# Substitutions in a minibinder against a sigma-70 region 4 protein

The starting design is a 94-residue minibinder that lays its second and third helices against an RNA polymerase sigma-70 region 4 domain-containing protein from Planctomycetota. All structures and binding outcomes here are computed, not measured.

Target: MNKIREDSSEAALKIKNEYRNRVDLLRSRLCMLSGEYKLLMTMYWENGISLRQISRLTGISRVRITRRIHKLTARLMDGKYITCLRNRSRFTKREMDIAKDYFLLGISMREIAEKQEWSYYQVRKTLLKIQRLLEPVISESTASKLDDYKN

Starting design: MIDLDEMIDKLERFAKKASRKDPWKAQVALRLVREMRKIVKRAGGDDDDGDKFDKKRFKQLLKLAVELLLELSDSDDDIDEIRRVFREFRRLFR

Folding the sequences together gives this model.
């Protein structure tokens, strides 16, 4: 009985510590945001301002605020944009702007193409290149092209 | 007490001045300053509850408001005055 309770209490504490660590990580990533998005996320995650009050302060509906905060939180925590940022030396400034727009801000490929004055195809090709870097495995077989063809 | 109101009034004037540059952010700053004023007014009520002044909340709103006003200001004189007001608030709460 005590062993089961201790295991449950240890598991609950581990979950609580993991949550706190994730919130701290999220807060450290807020600097990647700018403008309206940074303001909303700072109000919520750093200052603990309620969604209702953020809505009153910003004039944005509570439903829209909740969606924006939830979506930005998920995107900061999934690590796709952070991985791009850590590998920024492999990409041009424009490619990094595209990665931010797509993986962090959730802007569609068509909108990105208009913003960058590129074709949809160029944006898609750039994102596929970046996604291959972000994917843990499939195109990352180290033997895929070079080692497989050497005998 | 009067110093607190006077400093809040200064921040409010900066928020109103900023509306030409970025109306949305200026409105957020204005609403933040008005929330700060509500916190001060609640603490000055007749309740005799010394713990009513939400110092933590006030400091959070102040930091947000000052950051917005500094971003929106286009005059070195205004920037210096906003920073001076912020330093006065920090001195009062430290």
């Amino acid at each position: 009985m005590n062993k089961i309770r201790e295991d449950s209490s240890e598991a609950a504490l581990k979950i609580k510590n993991e949550y706190r660590n994730r919130v701290d990580l999220l807060r450290s990533r807020l600097c990647m945001l700018s403008g309206e998005y940074k303001l909303l996320m700072t109000m919520y995650w750093e200052n603990g301002i309620s969604l209702r009050q953020i809505s009153r302060l910003t004039g944005i509906s509570r439903v829209r605020i909740t969606r924006r905060i939830h979506k930005l939180t998920a995107r900061l925590m999934d690590g796709k944009y952070i991985t791009c940022l850590r590998n920024r030396s492999r990409f041009t400034k424009r490619e990094m702007d595209i990665a931010k727009d797509y993986f962090l801000l959730g802007i569609s490929m068509r909108e990105i193409a208009e913003k960058q004055e590129w074709s949809y195809y160029q944006v898609r090709k750039t994102l596929l290149k970046i996604q291959r870097l972000l994917e843990p495995v499939i195109s990352e077989s180290t033997a895929s092209k070079l080692d497989d063809y050497k005998n | 007490m009067i110093d607190l109101d006077e400093m809040i009034d200064k921040l409010e004037r900066f928020a109103k001045k900023a509306s030409r540059k970025d109306p949305w952010k200026a409105q957020v700053a204005l609403r933040l300053v008005r929330e700060m004023r509500k916190i001060v007014k609640r603490a000055g009520g007749d309740d005799d509850d010394g713990d009513k002044f939400d110092k933590k909340r006030f400091k959070q709103l102040l930091k947000l408001a000052v950051e917005l006003l500094l971003e929106l200001s286009d005059s070195d004189d205004d920037i210096d005055e906003i920073r001076r007001v912020f330093r006065e608030f920090r001195r009062l709460f430290r």

On binder helix 2, W24 packs against target E36, L39, T58 and I60 and hydrogen-bonds to the T58 backbone. K25 meets target G35, V28 lies on target L39 and T58, and L32 on target L57. R31 hydrogen-bonds to the backbone of target R56 and L57. On helix 3, Q60 and L64 meet target N47, and L68 rests on target L39.

Each design is made from, and compared with, the best so far, called the parent. Residues not marked as the target's belong to the binder.

## 1. E35->M

The predicted consequence of E35->M is weaker binding. On helix 2, glutamate only grazes target Q53 and L57, whereas methionine packs against both. The added contact does not explain the loss, and the starting design remains the parent.

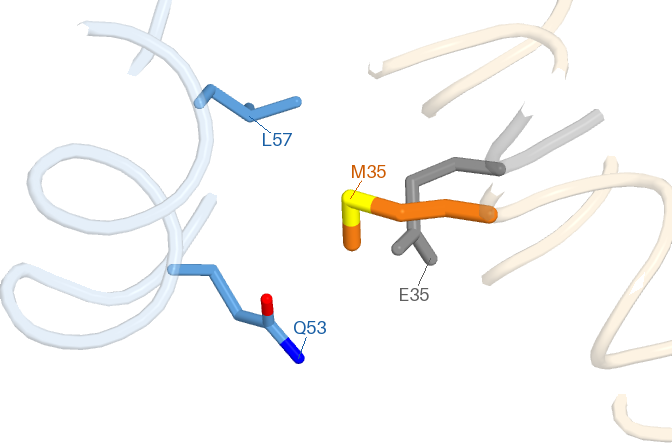
E35->M near target Q53 and L57, with the old side chain gray, the new one orange and target residues blue. Here and below, any dashes link polar atoms that lie close in one sampled model; only those that persist from model to model count as bonds in the text.

## 2. K63->G

The K63->G variant's modelled grip is about the same as the parent's. Neither residue at this helix 3 position keeps in contact with the target, which probably explains the tolerance. The parent is retained.

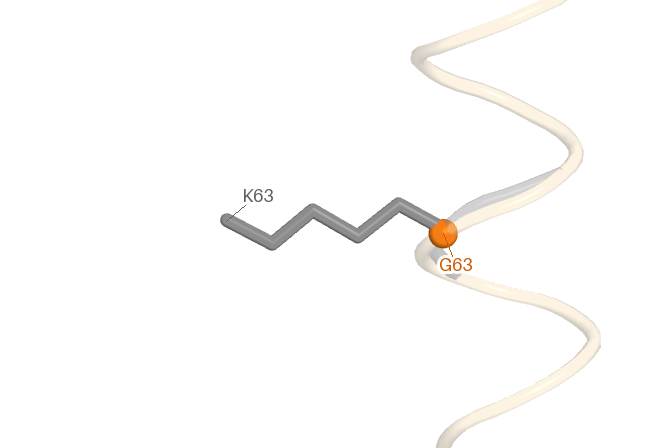
K63->G, with no target residue close enough to be drawn.

## 3. Q27->Y and L32->R

Grafting Q27->Y and L32->R onto the parent greatly loosens its predicted grip, leaving no reliable binding arrangement. Q27 has no lasting target contact, but L32 lies against target L57. A charged arginine plausibly suits that nonpolar neighbour poorly, although tyrosine may contribute. Both are dropped.

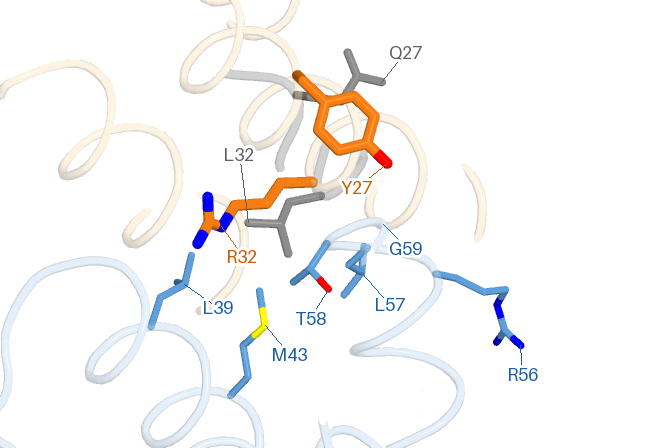
Q27->Y and L32->R overlaid on the parent's pose, near target L39, M43, L57 and T58.

## 4. L64->Y

With L64->Y, predicted binding deteriorates sharply, and the binder cannot be placed with confidence. Leucine on helix 3 sits against target N47, where a rigid aromatic ring is probably too bulky. Leucine stays.

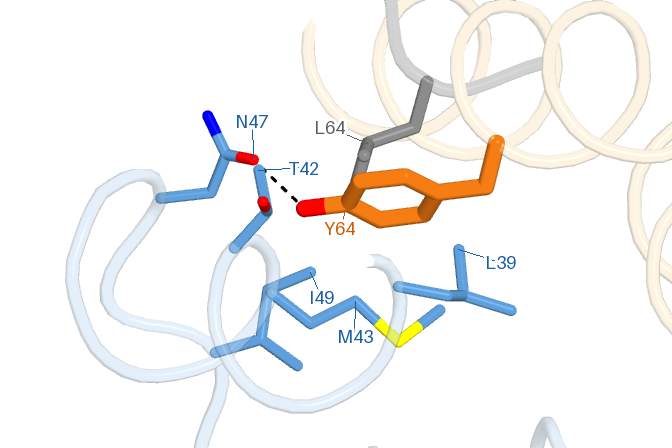
L64->Y near target M43, N47 and I49.

## 5. R31->K and L68->R

Combining R31->K with L68->R results in much weaker predicted binding and an uncertain placement. Lysine may not reproduce arginine's hydrogen bonds to the backbone of target R56 and L57, while R68 brings charge to a hydrophobic contact with target L39. Either could be responsible, and neither is kept.

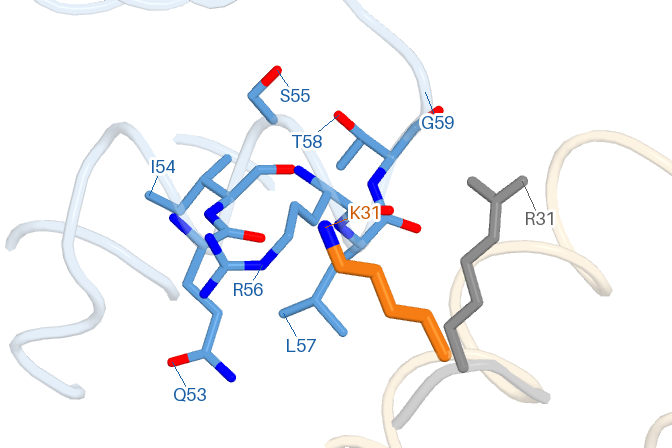
R31->K overlaid on the parent's pose, near target R56, L57 and T58.

## 6. R57->D and L64->I

The variant carrying R57->D and L64->I is predicted to hold about as tightly as the parent. Aspartate gives up arginine's glancing contacts with target N47, G48, I49 and Q53. Isoleucine keeps the contact with target N47 and adds M43 and I49. The effects may be small or may cancel, and the parent stands.

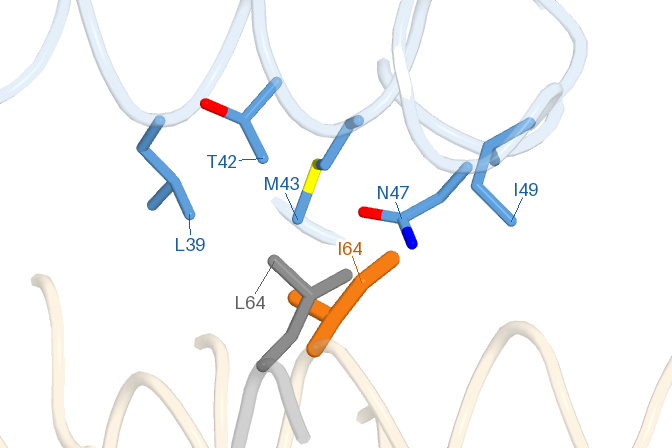
L64->I near target M43, N47 and I49.

## 7. W24->Y

Introducing W24->Y greatly loosens the modelled grip, and no dependable pose emerges. Tryptophan spans target E36, L39, T58 and I60 and hydrogen-bonds to the T58 backbone. Tyrosine is smaller and carries its donor group elsewhere, so it probably cannot do both jobs. Tryptophan is retained.

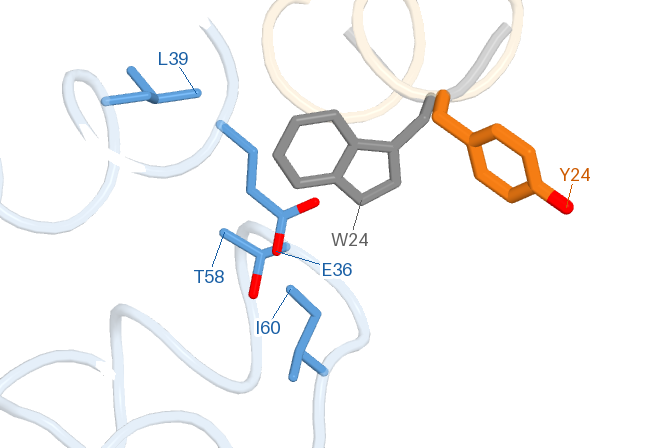
W24->Y overlaid on the parent's pose, near target E36, L39, T58 and I60.

## 8. V28->Q and L61->F

For V28->Q with L61->F, predicted binding falls steeply and the pose becomes unreliable. Glutamine puts a longer, polar side chain where valine fits against target L39 and T58. L61 only brushes target I49, but a phenylalanine there could crowd helix 3. The effects cannot be separated, and both are discarded.

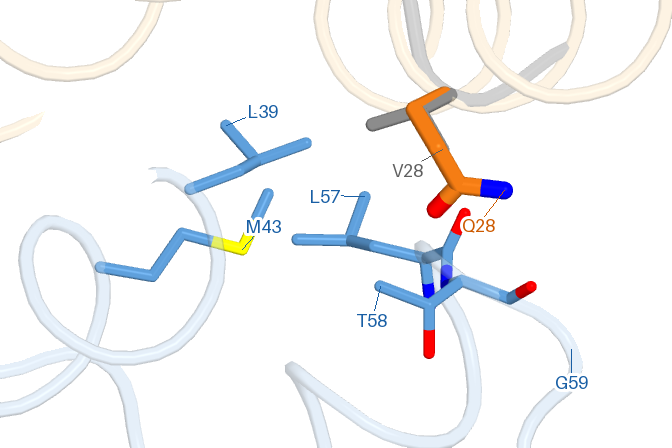
V28->Q overlaid on the parent's pose, near target L39, L57 and T58.

## 9. R31->P

The computed consequence of R31->P is far weaker binding, with no credible placement. Proline cannot donate arginine's hydrogen bonds to the backbone of target R56 and L57, and it probably distorts helix 2 between V28 and L32. The parent is unchanged.

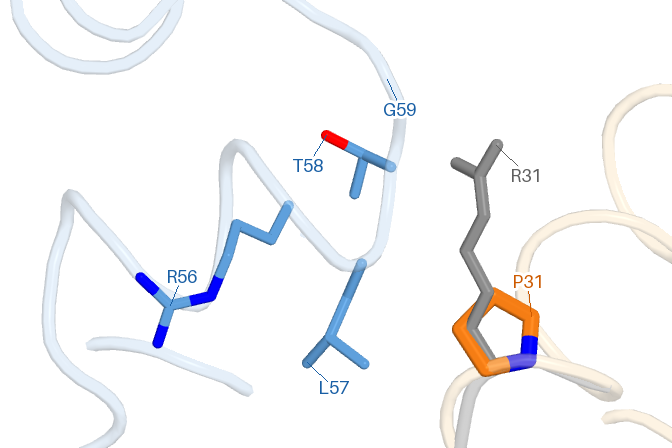
R31->P overlaid on the parent's pose, near target R56, L57 and T58.

## 10. V28->S and R57->E

The variant with V28->S and R57->E has a far looser predicted grip and no settled pose. Serine offers little nonpolar surface to target L39 and T58. An acidic residue at the peripheral position 57 is tolerated in design 6, making V28->S the likelier cause, though it is not tested alone. Neither carries forward.

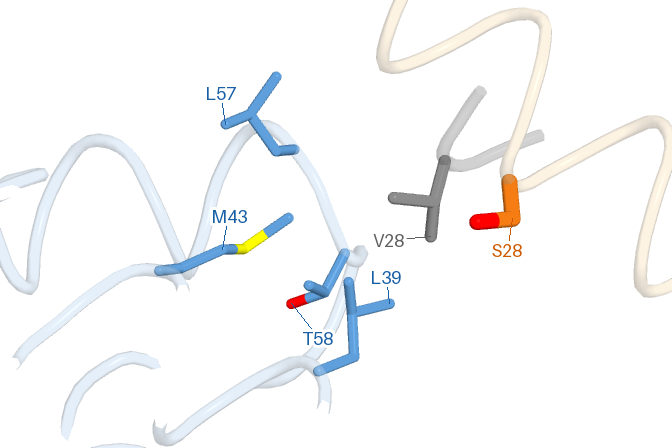
V28->S overlaid on the parent's pose, near target L39, L57 and T58.

## 11. L32->V

Grafting L32->V onto the parent leaves its predicted grip essentially unchanged. Valine still packs against target L57, suggesting that a smaller aliphatic residue suffices. Elsewhere, R31 loses its hydrogen bond to the target R56 backbone and E67 approaches the like-charged target E46, without evident net cost. The parent stays.

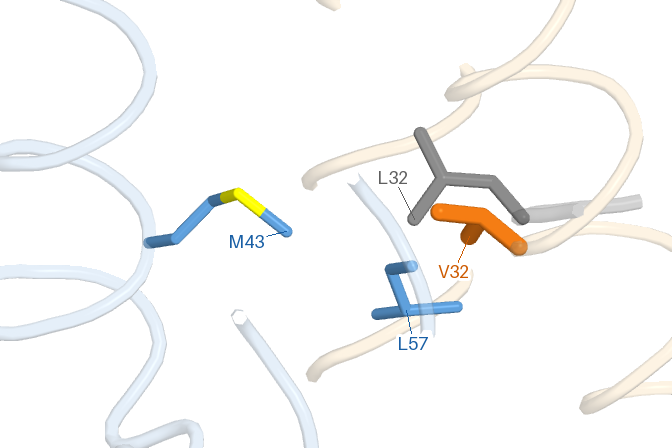
L32->V near target M43 and L57.

## 12. K25->F and R31->N

With K25->F and R31->N, predicted binding improves. Lysine meets only target G35, whereas phenylalanine also covers target E36 and L39. Asparagine gives up the hydrogen bond to the target R56 backbone but keeps both the backbone bond and the packing at target L57. Wider nonpolar coverage may account for the gain, although neither substitution is isolated. This design becomes the parent.

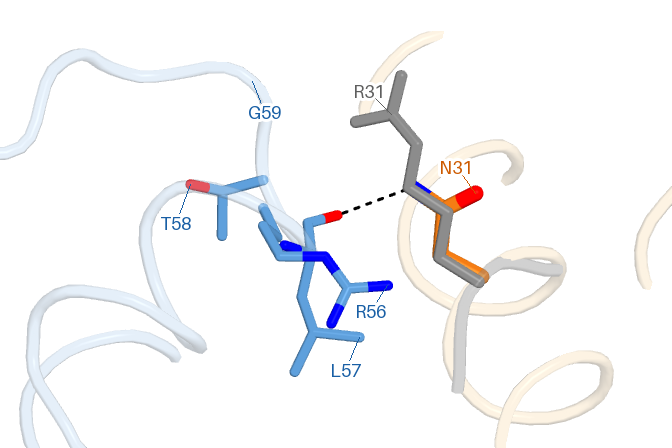
R31->N near target R56, L57 and T58.

## 13. F25->E and L64->V

Pairing F25->E with L64->V roughly preserves predicted binding. Glutamate leaves target L39 and only skims target G35 and E36. Valine packs against target M43 and N47, as leucine does in this parent, and E67 nears target E46. Either the ring at position 25 is dispensable or the smaller residue at 64 offsets its loss. Neither substitution is adopted.

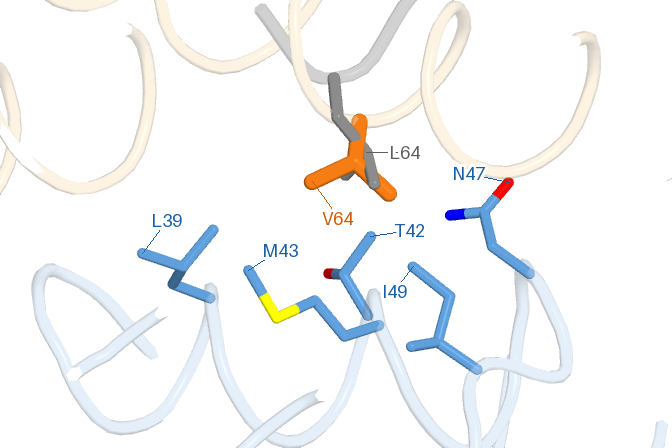
L64->V near target M43, N47 and I49.

## 14. L64->A

The L64->A variant's predicted grip is tighter than the parent's. Alanine loses contact with target M43 but keeps target N47. Further along helix 3, E71 gains a salt bridge with target K38, while R57 approaches the like-charged target R56. The small side chain may let the helix settle more favorably against the target. This design is the new parent.

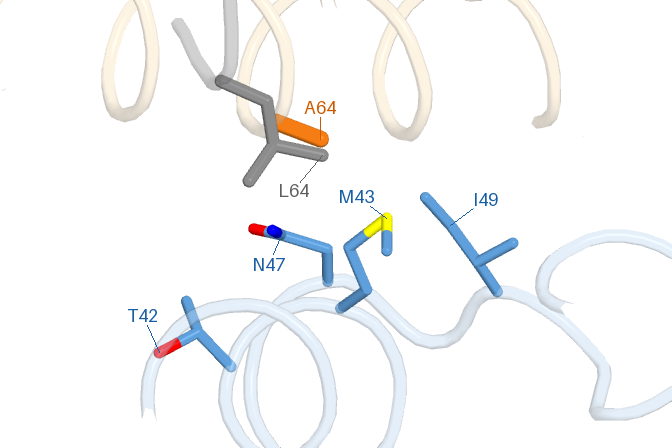
L64->A near target T42, M43, N47 and I49.

## 15. F25->N and N31->E

Adding F25->N and N31->E greatly loosens the predicted grip and leaves the placement in doubt. Asparagine removes the ring lying on target G35, E36 and L39. Glutamate, unlike N31, has no side-chain donor for the target L57 backbone. Design 13 tolerates a polar residue at 25, which points toward N31->E without isolating it. Both are set aside.

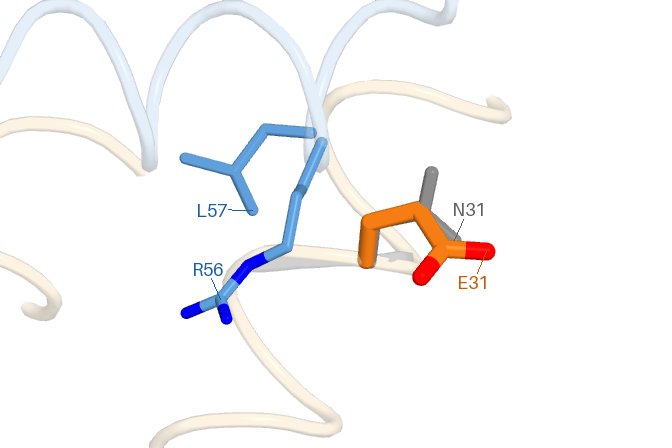
N31->E overlaid on the parent's pose, near target R56 and L57.

## 16. A64->L and E67->H

For A64->L with E67->H, predicted binding deteriorates markedly. Leucine still meets target N47 but restores the bulk removed in design 14. Histidine makes no lasting target contact, so E67's hydrogen bond to target N47 is lost. Like-charge approaches of E67 to target E46 and R57 to target R56 also disappear, yet any relief appears insufficient. The parent is kept.

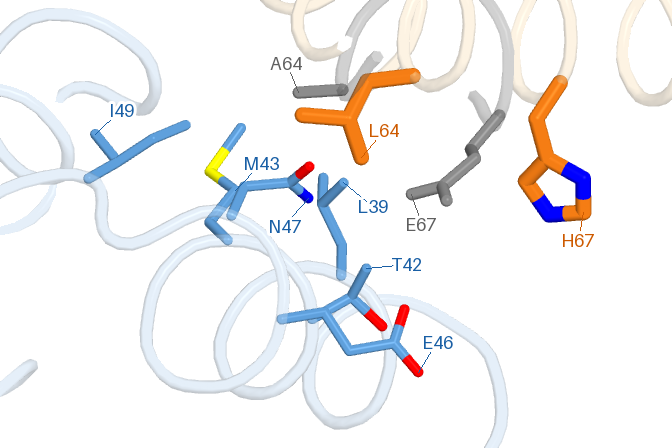
A64->L and E67->H near target M43, E46 and N47.

## 17. F25->Y and V28->I

The predicted result of F25->Y with V28->I is weaker binding. Tyrosine keeps phenylalanine's contacts and adds a hydrogen bond to the target E36 backbone, and isoleucine still meets target L39 and T58. However, W24 loses its packing on those two residues and its bond to the target T58 backbone. One or both larger neighbours may displace it, and neither is retained.

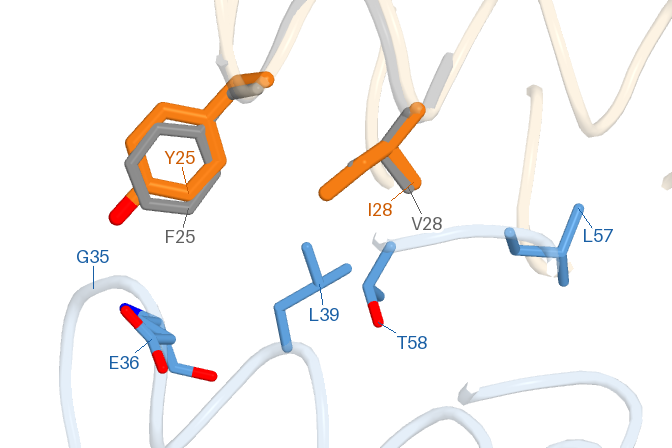
F25->Y and V28->I near target G35, E36, L39 and T58.

## The best design and what the target favors

Design 14, carrying K25->F, R31->N and L64->A, is the best overall. It is predicted to bind far better than the starting design, with a confidently modelled interface.

Final design: MIDLDEMIDKLERFAKKASRKDPWFAQVALNLVREMRKIVKRAGGDDDDGDKFDKKRFKQLLKAAVELLLELSDSDDDIDEIRRVFREFRRLFR

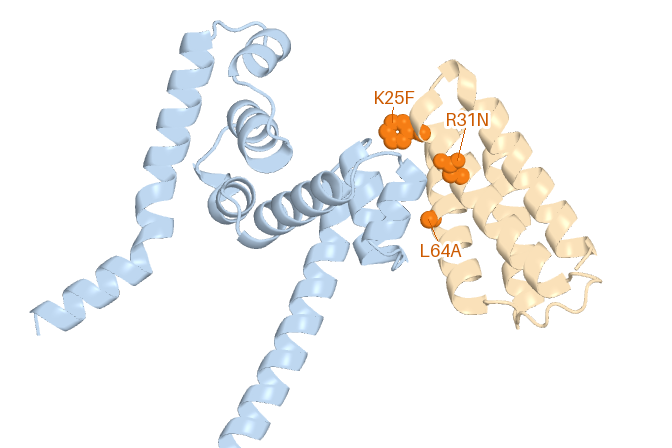
The final complex, with the target pale blue, the binder pale orange and side chains that differ from the start as orange spheres.

On helix 2, the predictions favor tryptophan at 24 and a compact valine at 28, together covering target L39 and T58. Phenylalanine at 25 extends this patch, though it may not be essential. Position 31 appears to suit a donor to the target L57 backbone, such as asparagine, and position 32 an aliphatic residue, either leucine or valine.

On helix 3, they favor alanine at 64, facing target N47, and the best design keeps L68 on target L39. Polar contacts surround these: R57 hydrogen-bonds to target Q53, Q60 to the target G48 backbone and E67 to target N47, while E71 pairs with target K38.

The predictions argue against tyrosine at 24 or 64, proline at 31 and methionine at 35. On evidence from paired substitutions only, they also disfavor polar residues at 28, arginine at 32 or 68, glutamate at 31, histidine at 67 and added bulk beside W24. Overall, they favor an undisturbed tryptophan anchor and a close fit at target N47 over simply adding contacts.